# Fitting a nanobody to a polar site on P-II

How does a binder grip a surface that water already suits well? This site on the bacterial nitrogen regulatory protein P-II, formed by helices and a short loop, is rich in acidic and other polar side chains. Covering such groups costs them their water, so a binder has to offer partners in return.

The target sequence: MKLIIAVVQNEDADAVIDALLETDFRATRLASTGGFLRRGNTTIMIGVQDHQVDQVLDVIRHEARARAQQGEGTEVQTSAATVFVLNLEDYHRL

The starting nanobody: EVQLVESGGGVVQPGGSLRLSCVASRILVEDSPIAWYRQTPGNQRDWLATIVRSGRTYYADSVKGRFTVSRDNAKNTVYLQMNSLRPEDTALYYCRDERTAYWGQGTLVTVSS

The two are predicted to dock like this:
């Protein structure tokens, strides 16, 4: 059992979530109450079985895009997505 | 009950090609994401490719450019075209209906000279 946490640009979030739903993955947007994550990104959480991890990564790869960001007089390229894959020890539905 | 029946496996030389078929019953293949997996003894099943309801396709890096998933709605069948086969592609190949979580029985592919 794996938990995937994907950080994608806001512009891509709907496309990524729609593609995940089309492949029958459950995806949840996460809200932040602090400034810990950079503004302009959306964090998506997906619970999957071990054999599904690579499928989810490919879906995200297809839908997320790298974009230039404004910097101090120069453009700075950002990654299309940052994805964390965590082992789940257990989960419960109450 | 959903049924998925794989066929088209066999023995082929390295560099060869095979086309696997996954024939569905009690679902329409255009209504579900259908995926191909493979398994060697003692290992987890590895995801290979998926075709979703819209017809969009996704591939594992290990098979991208060599394998193509496709669908024939009139025959209620999903195909896996496998080209440039290598000995490490030897495995039992399964299709799966991702919506209902039903697996087929598998079809054996052996790549050997």
């Amino acid at each position: 059992m794996k938990l995937i946490i994907a950080v994608v640009q806001n512009e891509d979030a709907d496309a990524v979530i729609d593609a995940l739903l089309e492949t029958d993955f459950r995806a949840t947007r996460l809200a932040s109450t602090g400034g810990f994550l950079r503004r302009g990104n959306t964090t998506i959480m997906i619970g999957v079985q071990d054999h599904q991890v690579d499928q989810v990564l490919d879906v995200i790869r297809h839908e997320a895009r790298a974009r230039a960001q404004q910097g101090e007089g120069t453009e700075v390229q950002t990654s299309a997505a940052t994805v964390f894959v965590l082992n789940l020890e257990d989960y419960h539905r109450l | 009950e959903v049924q998925l029946v794989e066929s088209g496996g066999g023995v082929v030389q390295p560099g060869g090609s095979l086309r696997l078929s996954c024939v569905a019953s009690r679902i329409l293949v255009e209504d579900s994401p259908i995926a191909w997996y493979r398994q060697t003894p003692g290992n987890q099943r590895d995801w290979l490719a998926t075709i979703v309801r819209s017809g969009r396709t996704y591939y594992a890096d290990s098979v991208k450019g060599r394998f193509t998933v496709s669908r024939d709605n009139a025959k209620n069948t999903v195909y896996l075209q496998m080209n440039s086969l290598r000995p490490e592609d030897t495995a039992l190949y399964y299709c799966r209906d991702e919506r209902t979580a039903y697996w087929g029985q598998g079809t054996l592919v052996t790549v050997s000279s």

Both chains are numbered sequentially, without an antibody numbering scheme. All structures and binding effects here are computed predictions, not laboratory measurements. Each trial modifies the parent sequence, the best design so far, and is compared with it.

## Ile34Met and Val52Thr

Q: What do Ile34Met in CDR1 and Val52Thr in CDR2 do?

A: Computed binding holds about level, so the parent sequence stays. Binder Val52 rests against target Glu22 and Thr23, while Ile34 has no consistent contact. Threonine keeps valine's size, but the variant's placement is too uncertain to interpret.

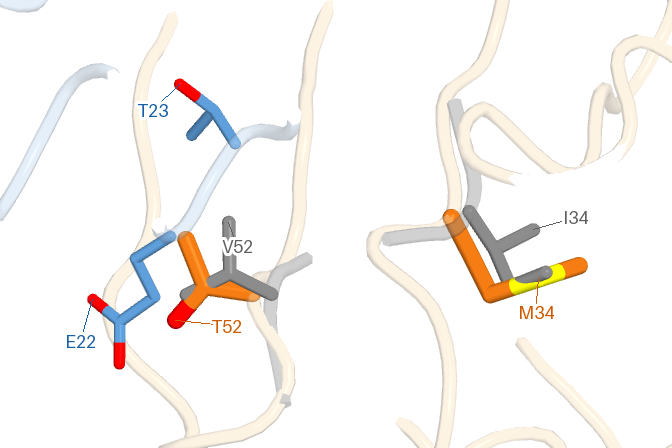
Val52Thr and Ile34Met near target Glu22 and Thr23, with old side chains gray, new ones orange and target residues blue. Dashes in these pictures mark polar contacts in a single prediction; the text goes by what most predictions agree on, which may be fewer bonds.

## Pro33Asn and Val52Lys

Q: How does Pro33Asn in CDR1 fare with Val52Lys?

A: Predicted affinity decreases. Both original side chains lie against target Thr23, and both replacements are more polar. With no reliable model of the complex, neither can be singled out.

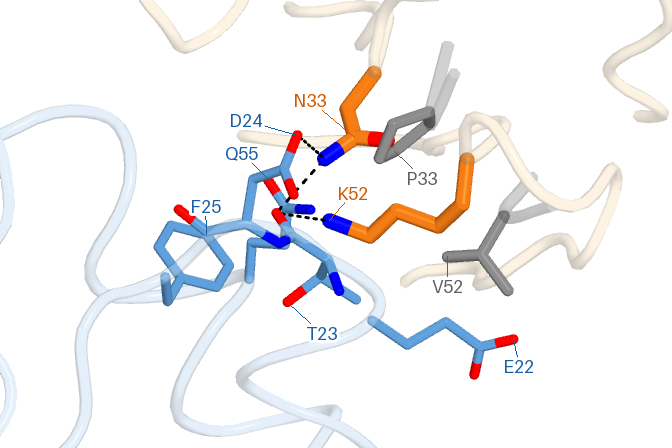
Val52Lys and Pro33Asn near target Glu22, Thr23 and Asp24.

## Val52Lys and Glu98Asn

Q: What if Val52Lys accompanies Glu98Asn in CDR3?

A: The pair underperforms in silico. Binder Glu98 hydrogen-bonds to target Gln55, and asparagine is shorter and neutral. The new contacts are unresolved.

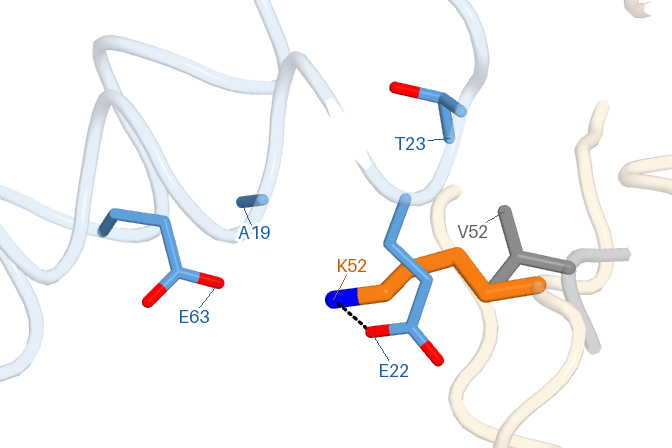
Val52Lys near target Ala19, Glu22, Thr23 and Glu63.

## Val52Lys and Tyr58Leu

Q: And Val52Lys with Tyr58Leu, also in CDR2?

A: Computed binding goes down. Binder Tyr58 spreads over target Thr23, Asp58, Val59 and His62. Leucine offers less surface, but an uncertain pose leaves its role unclear.

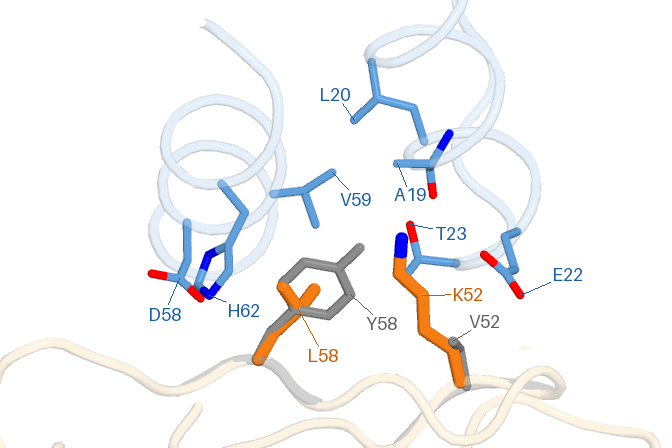
Tyr58Leu and Val52Lys, laid onto the earlier design's pose, near target Glu22, Thr23, Asp58, Val59 and His62.

## Val52Lys

Q: What does Val52Lys do alone?

A: Predicted affinity decreases, so this replacement could account for the three preceding losses. No dependable pose emerges. Although target Glu22 offers an opposite charge, lysine may be too long for the space valine fills.

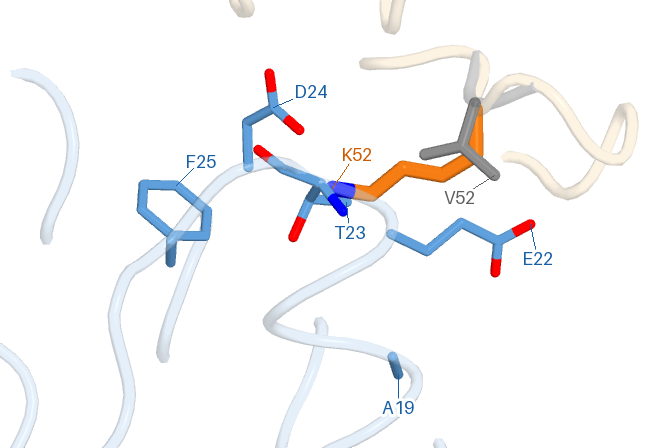
Val52Lys, laid onto the earlier design's pose, near target Glu22, Thr23 and Asp24.

## Val52Ile and Thr57Ile

Q: How do Val52Ile and Thr57Ile fare in CDR2?

A: They underperform in silico. Binder Thr57 only grazes target His62. Extra bulk at position 52 might crowd target Glu22 and Thr23, but two replacements and an unsettled pose leave that open.

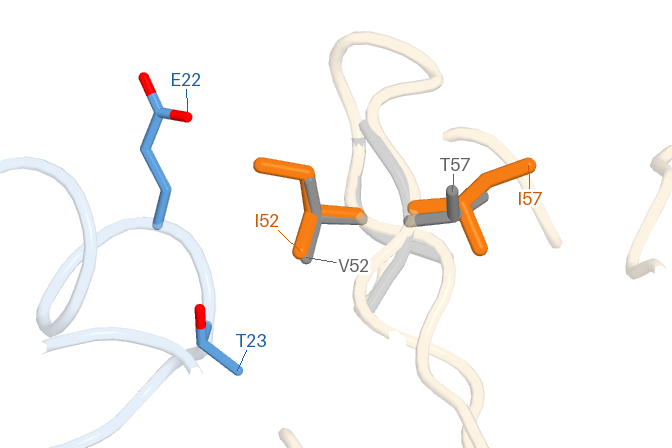
Val52Ile and Thr57Ile near target Glu22 and Thr23.

## Glu98Phe

Q: What follows from Glu98Phe?

A: Computed binding goes down. The variant cannot be placed reliably, but phenylalanine's ring cannot reproduce glutamate's hydrogen bond to target Gln55 and probably suits these polar surroundings poorly.

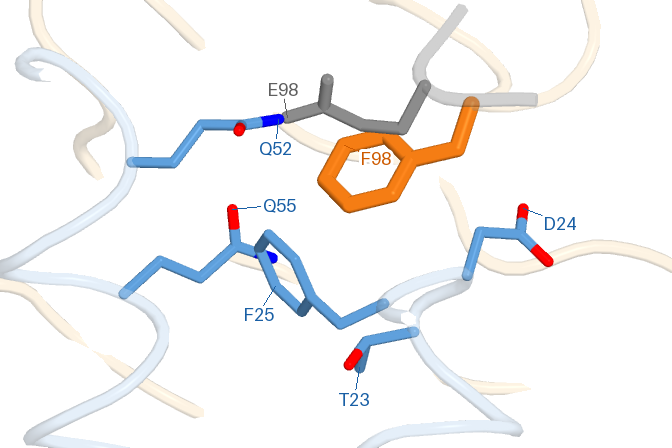
Glu98Phe near target Thr23, Asp24, Gln52 and Gln55.

## Thr50Ser and Arg53Leu

Q: What about Thr50Ser with Arg53Leu in CDR2?

A: Predicted affinity decreases. Binder Thr50 hydrogen-bonds to target Gln55, and Arg53 forms a salt bridge with target Asp24. Serine keeps a hydroxyl, whereas leucine forfeits the charge. Either could matter, and the new pose is uncertain.

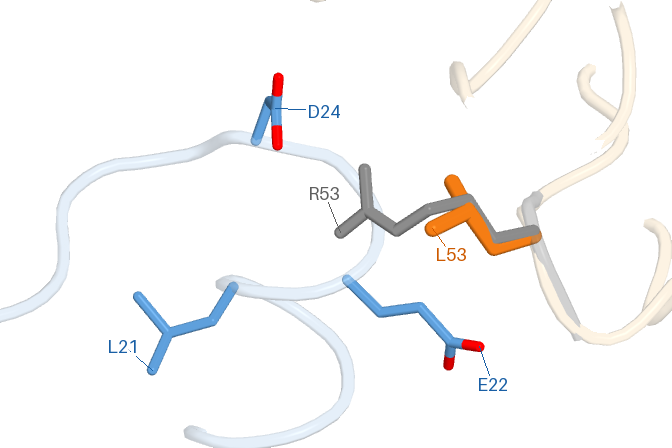
Arg53Leu, laid onto the earlier design's pose, near target Leu21, Glu22 and Asp24.

## Val52Thr and Arg96Leu

Q: How does Val52Thr do with Arg96Leu in CDR3?

A: Computed binding is essentially unchanged, and the parent sequence stays. Thr52 still sits against target Glu22 and adds a hydrogen bond to it, but leaves target Thr23. Leu96, like arginine, only brushes target His51. Binder Tyr37 gains a backbone hydrogen bond with that histidine as binder Ser54 loses one with Glu22, so the changes may cancel.

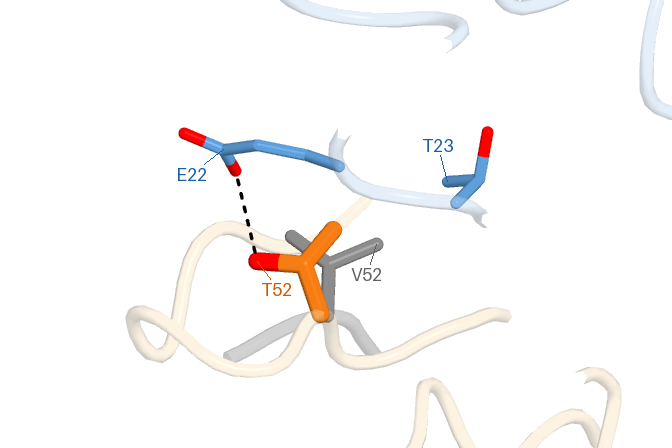
Val52Thr near target Glu22 and Thr23.

## Val52Ile and Ala101Gly

Q: What happens when Val52Ile joins Ala101Gly in CDR3?

A: The variant underperforms in silico and has no trustworthy pose. Binder Ala101 makes no lasting target contact. A second loss with Ile52 hints at limited room there, though glycine could also loosen CDR3.

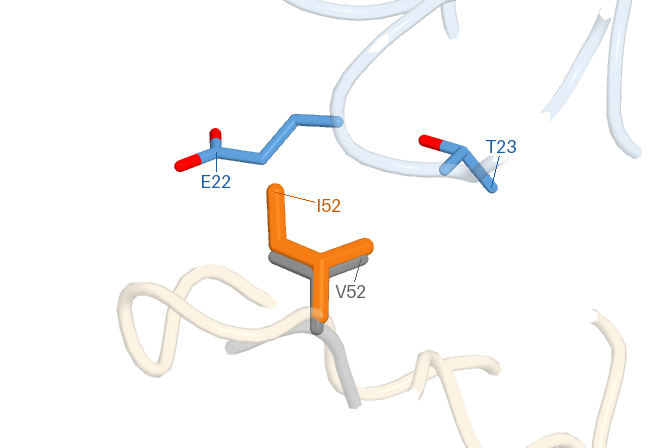
Val52Ile near target Glu22 and Thr23.

## Pro33Asn and Glu98Asn

Q: What do Pro33Asn and Glu98Asn do together?

A: Predicted affinity increases, and this becomes the parent sequence. Asn33 keeps proline's contact with target Thr23 and adds hydrogen bonds to target Asp24 and the Glu22 backbone. At position 98, a hydrogen bond to the target Thr23 backbone replaces the one to Gln55. Binder Arg99 gains a salt bridge with target Asp24, and Arg96 a hydrogen bond to target His51. In exchange, binder Asp97 nears the like-charged Asp24, and Val52 and Ser54 each lose a contact with Glu22.

Small neutral amides plausibly suit this acidic stretch and its available backbone, though the credit belongs to the pair. Their earlier losses both came alongside Lys52.

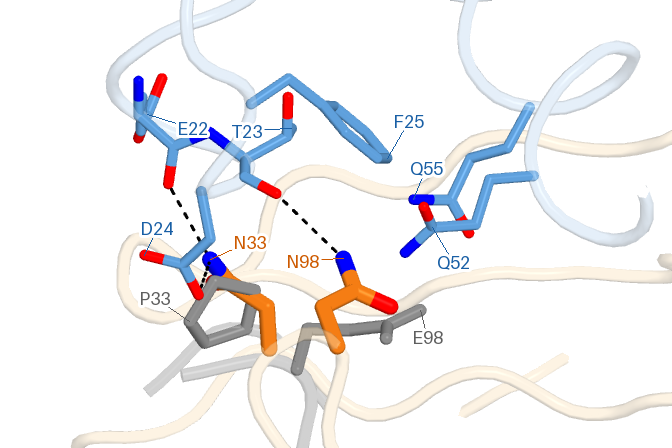
Glu98Asn and Pro33Asn near target Glu22, Thr23, Asp24 and Gln55.

## Thr50Ser

Q: What does Thr50Ser do by itself?

A: Computed binding goes down. Serine keeps the hydrogen bond to target Gln55 but loses the close packing that threonine has with it in this parent sequence. The methyl group apparently matters.

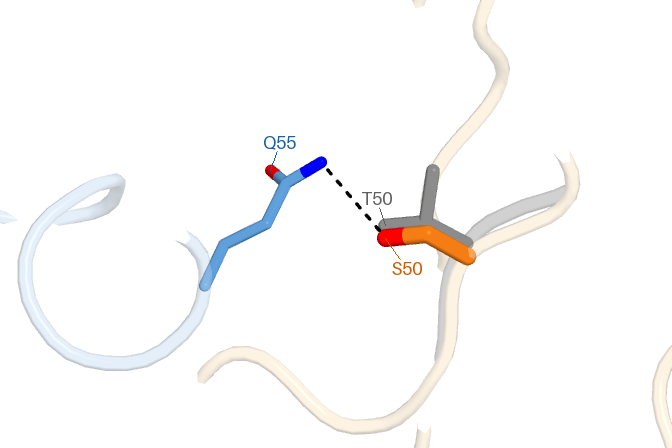
Thr50Ser beside target Gln55.

## Tyr58Leu and Tyr59Lys

Q: How do Tyr58Leu and Tyr59Lys fare in CDR2?

A: They outperform the parent sequence in silico and are carried forward. Leu58 only skims target Thr23, Asp58 and Val59, where tyrosine makes fuller contact. Lys59 lacks Tyr59's backbone hydrogen bond to target Asp58. Binder Val52 regains contact with target Glu22, but Ser54 loses its hydrogen bond there, and binder Arg56 and Lys64 lose salt bridges to target Glu63 and Asp58. These mostly thinner contacts do not explain the gain.

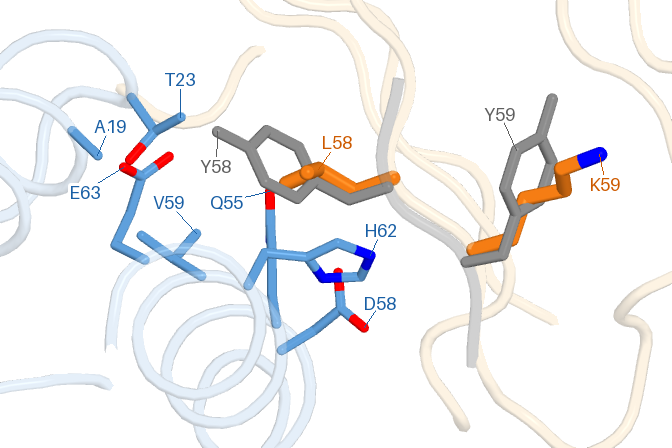
Tyr58Leu and Tyr59Lys near target Thr23, Asp58, Val59 and His62.

## Val52Lys

Q: What does Val52Lys do in this parent sequence?

A: Predicted affinity decreases sharply. Lys52 forms a salt bridge with target Glu22, but valine's packing disappears, as do binder Arg56's bridge to Glu22 and Thr50's packing against target Gln55. Lysine seems to displace an existing partner while spoiling the fit.

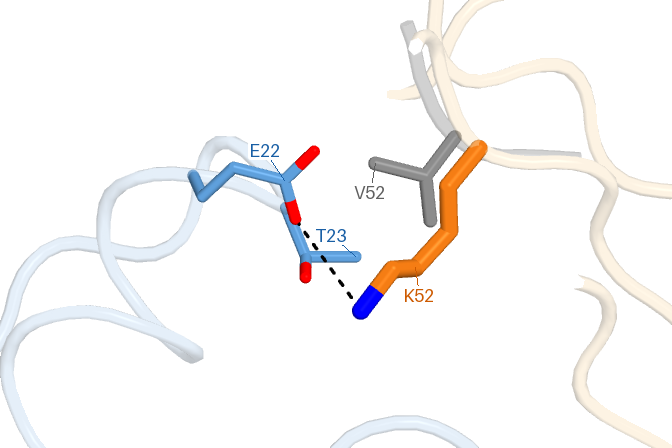
Val52Lys near target Glu22 and Thr23.

## Arg96Thr

Q: What comes of Arg96Thr?

A: Computed binding goes up, giving a new parent sequence. Arginine's hydrogen bond to target His51 is lost, and threonine makes no consistent contact. Binder Val52 also leaves target Thr23, and binder Asp61 approaches the like-charged target Asp58. Nothing in these contacts accounts for the improvement.

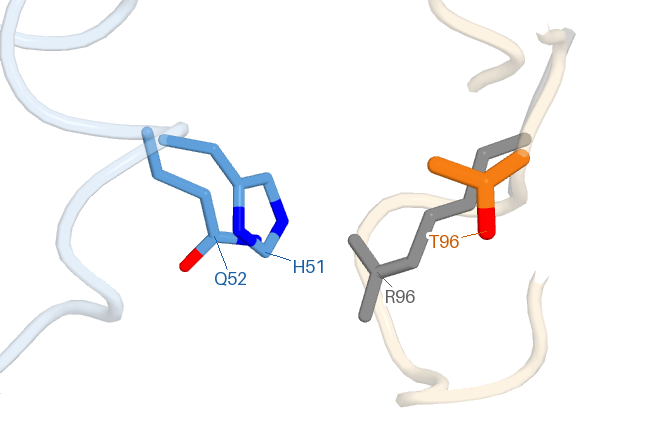
Arg96Thr near target His51 and Gln52.

## Asn33Tyr

Q: What is the effect of Asn33Tyr?

A: It underperforms severely in silico, with no reliable pose. Asn33 fits against target Thr23 while hydrogen-bonding to Asp24 and the Glu22 backbone. Tyrosine is probably too large to reproduce that arrangement.

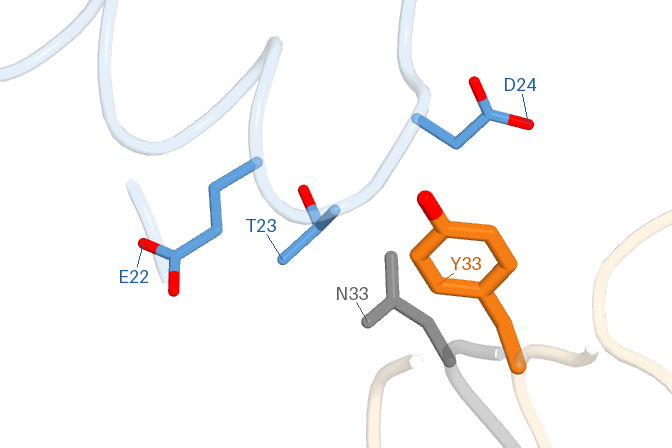
Asn33Tyr near target Glu22, Thr23 and Asp24.

## What this target wants

The best design carries Pro33Asn, Tyr58Leu, Tyr59Lys, Arg96Thr and Glu98Asn. It far outperforms the start in silico, and its interface is modelled with moderate confidence.

Its sequence: EVQLVESGGGVVQPGGSLRLSCVASRILVEDSNIAWYRQTPGNQRDWLATIVRSGRTLKADSVKGRFTVSRDNAKNTVYLQMNSLRPEDTALYYCTDNRTAYWGQGTLVTVSS

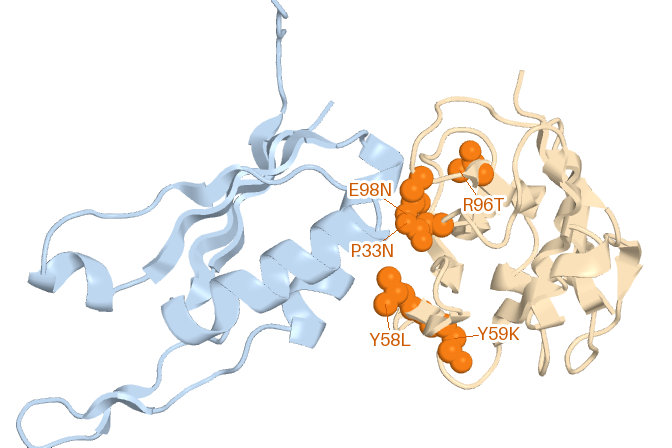
The final complex, with target pale blue, binder pale orange and side chains differing from the start as orange spheres.

The predictions favor compact polar side chains facing target Glu22, Thr23 and Asp24. Binder Asn33 and Asn98 both bond to this stretch's backbone, and Asn98 also reaches target Gln52 and Gln55 in the final model. Arginines supply the countercharge, with binder Arg56 meeting Glu22, and Arg53 and Arg99 meeting Asp24.

Around target Gln55, the predictions favor threonine at binder position 50, which both bonds and packs. Framework Tyr37, Trp47 and Trp103 cover the target surface from His51 to Asp58, and binder Asp61 pairs with target Arg61, though none of these is tested by replacement. Leu58 with Lys59, and Thr96, are favored for reasons their contacts leave unclear.

Binder position 52 appears to need something valine-sized. The predictions disfavor lysine there, even with a salt bridge, and possibly isoleucine, along with tyrosine at 33, phenylalanine at 98 and serine at 50.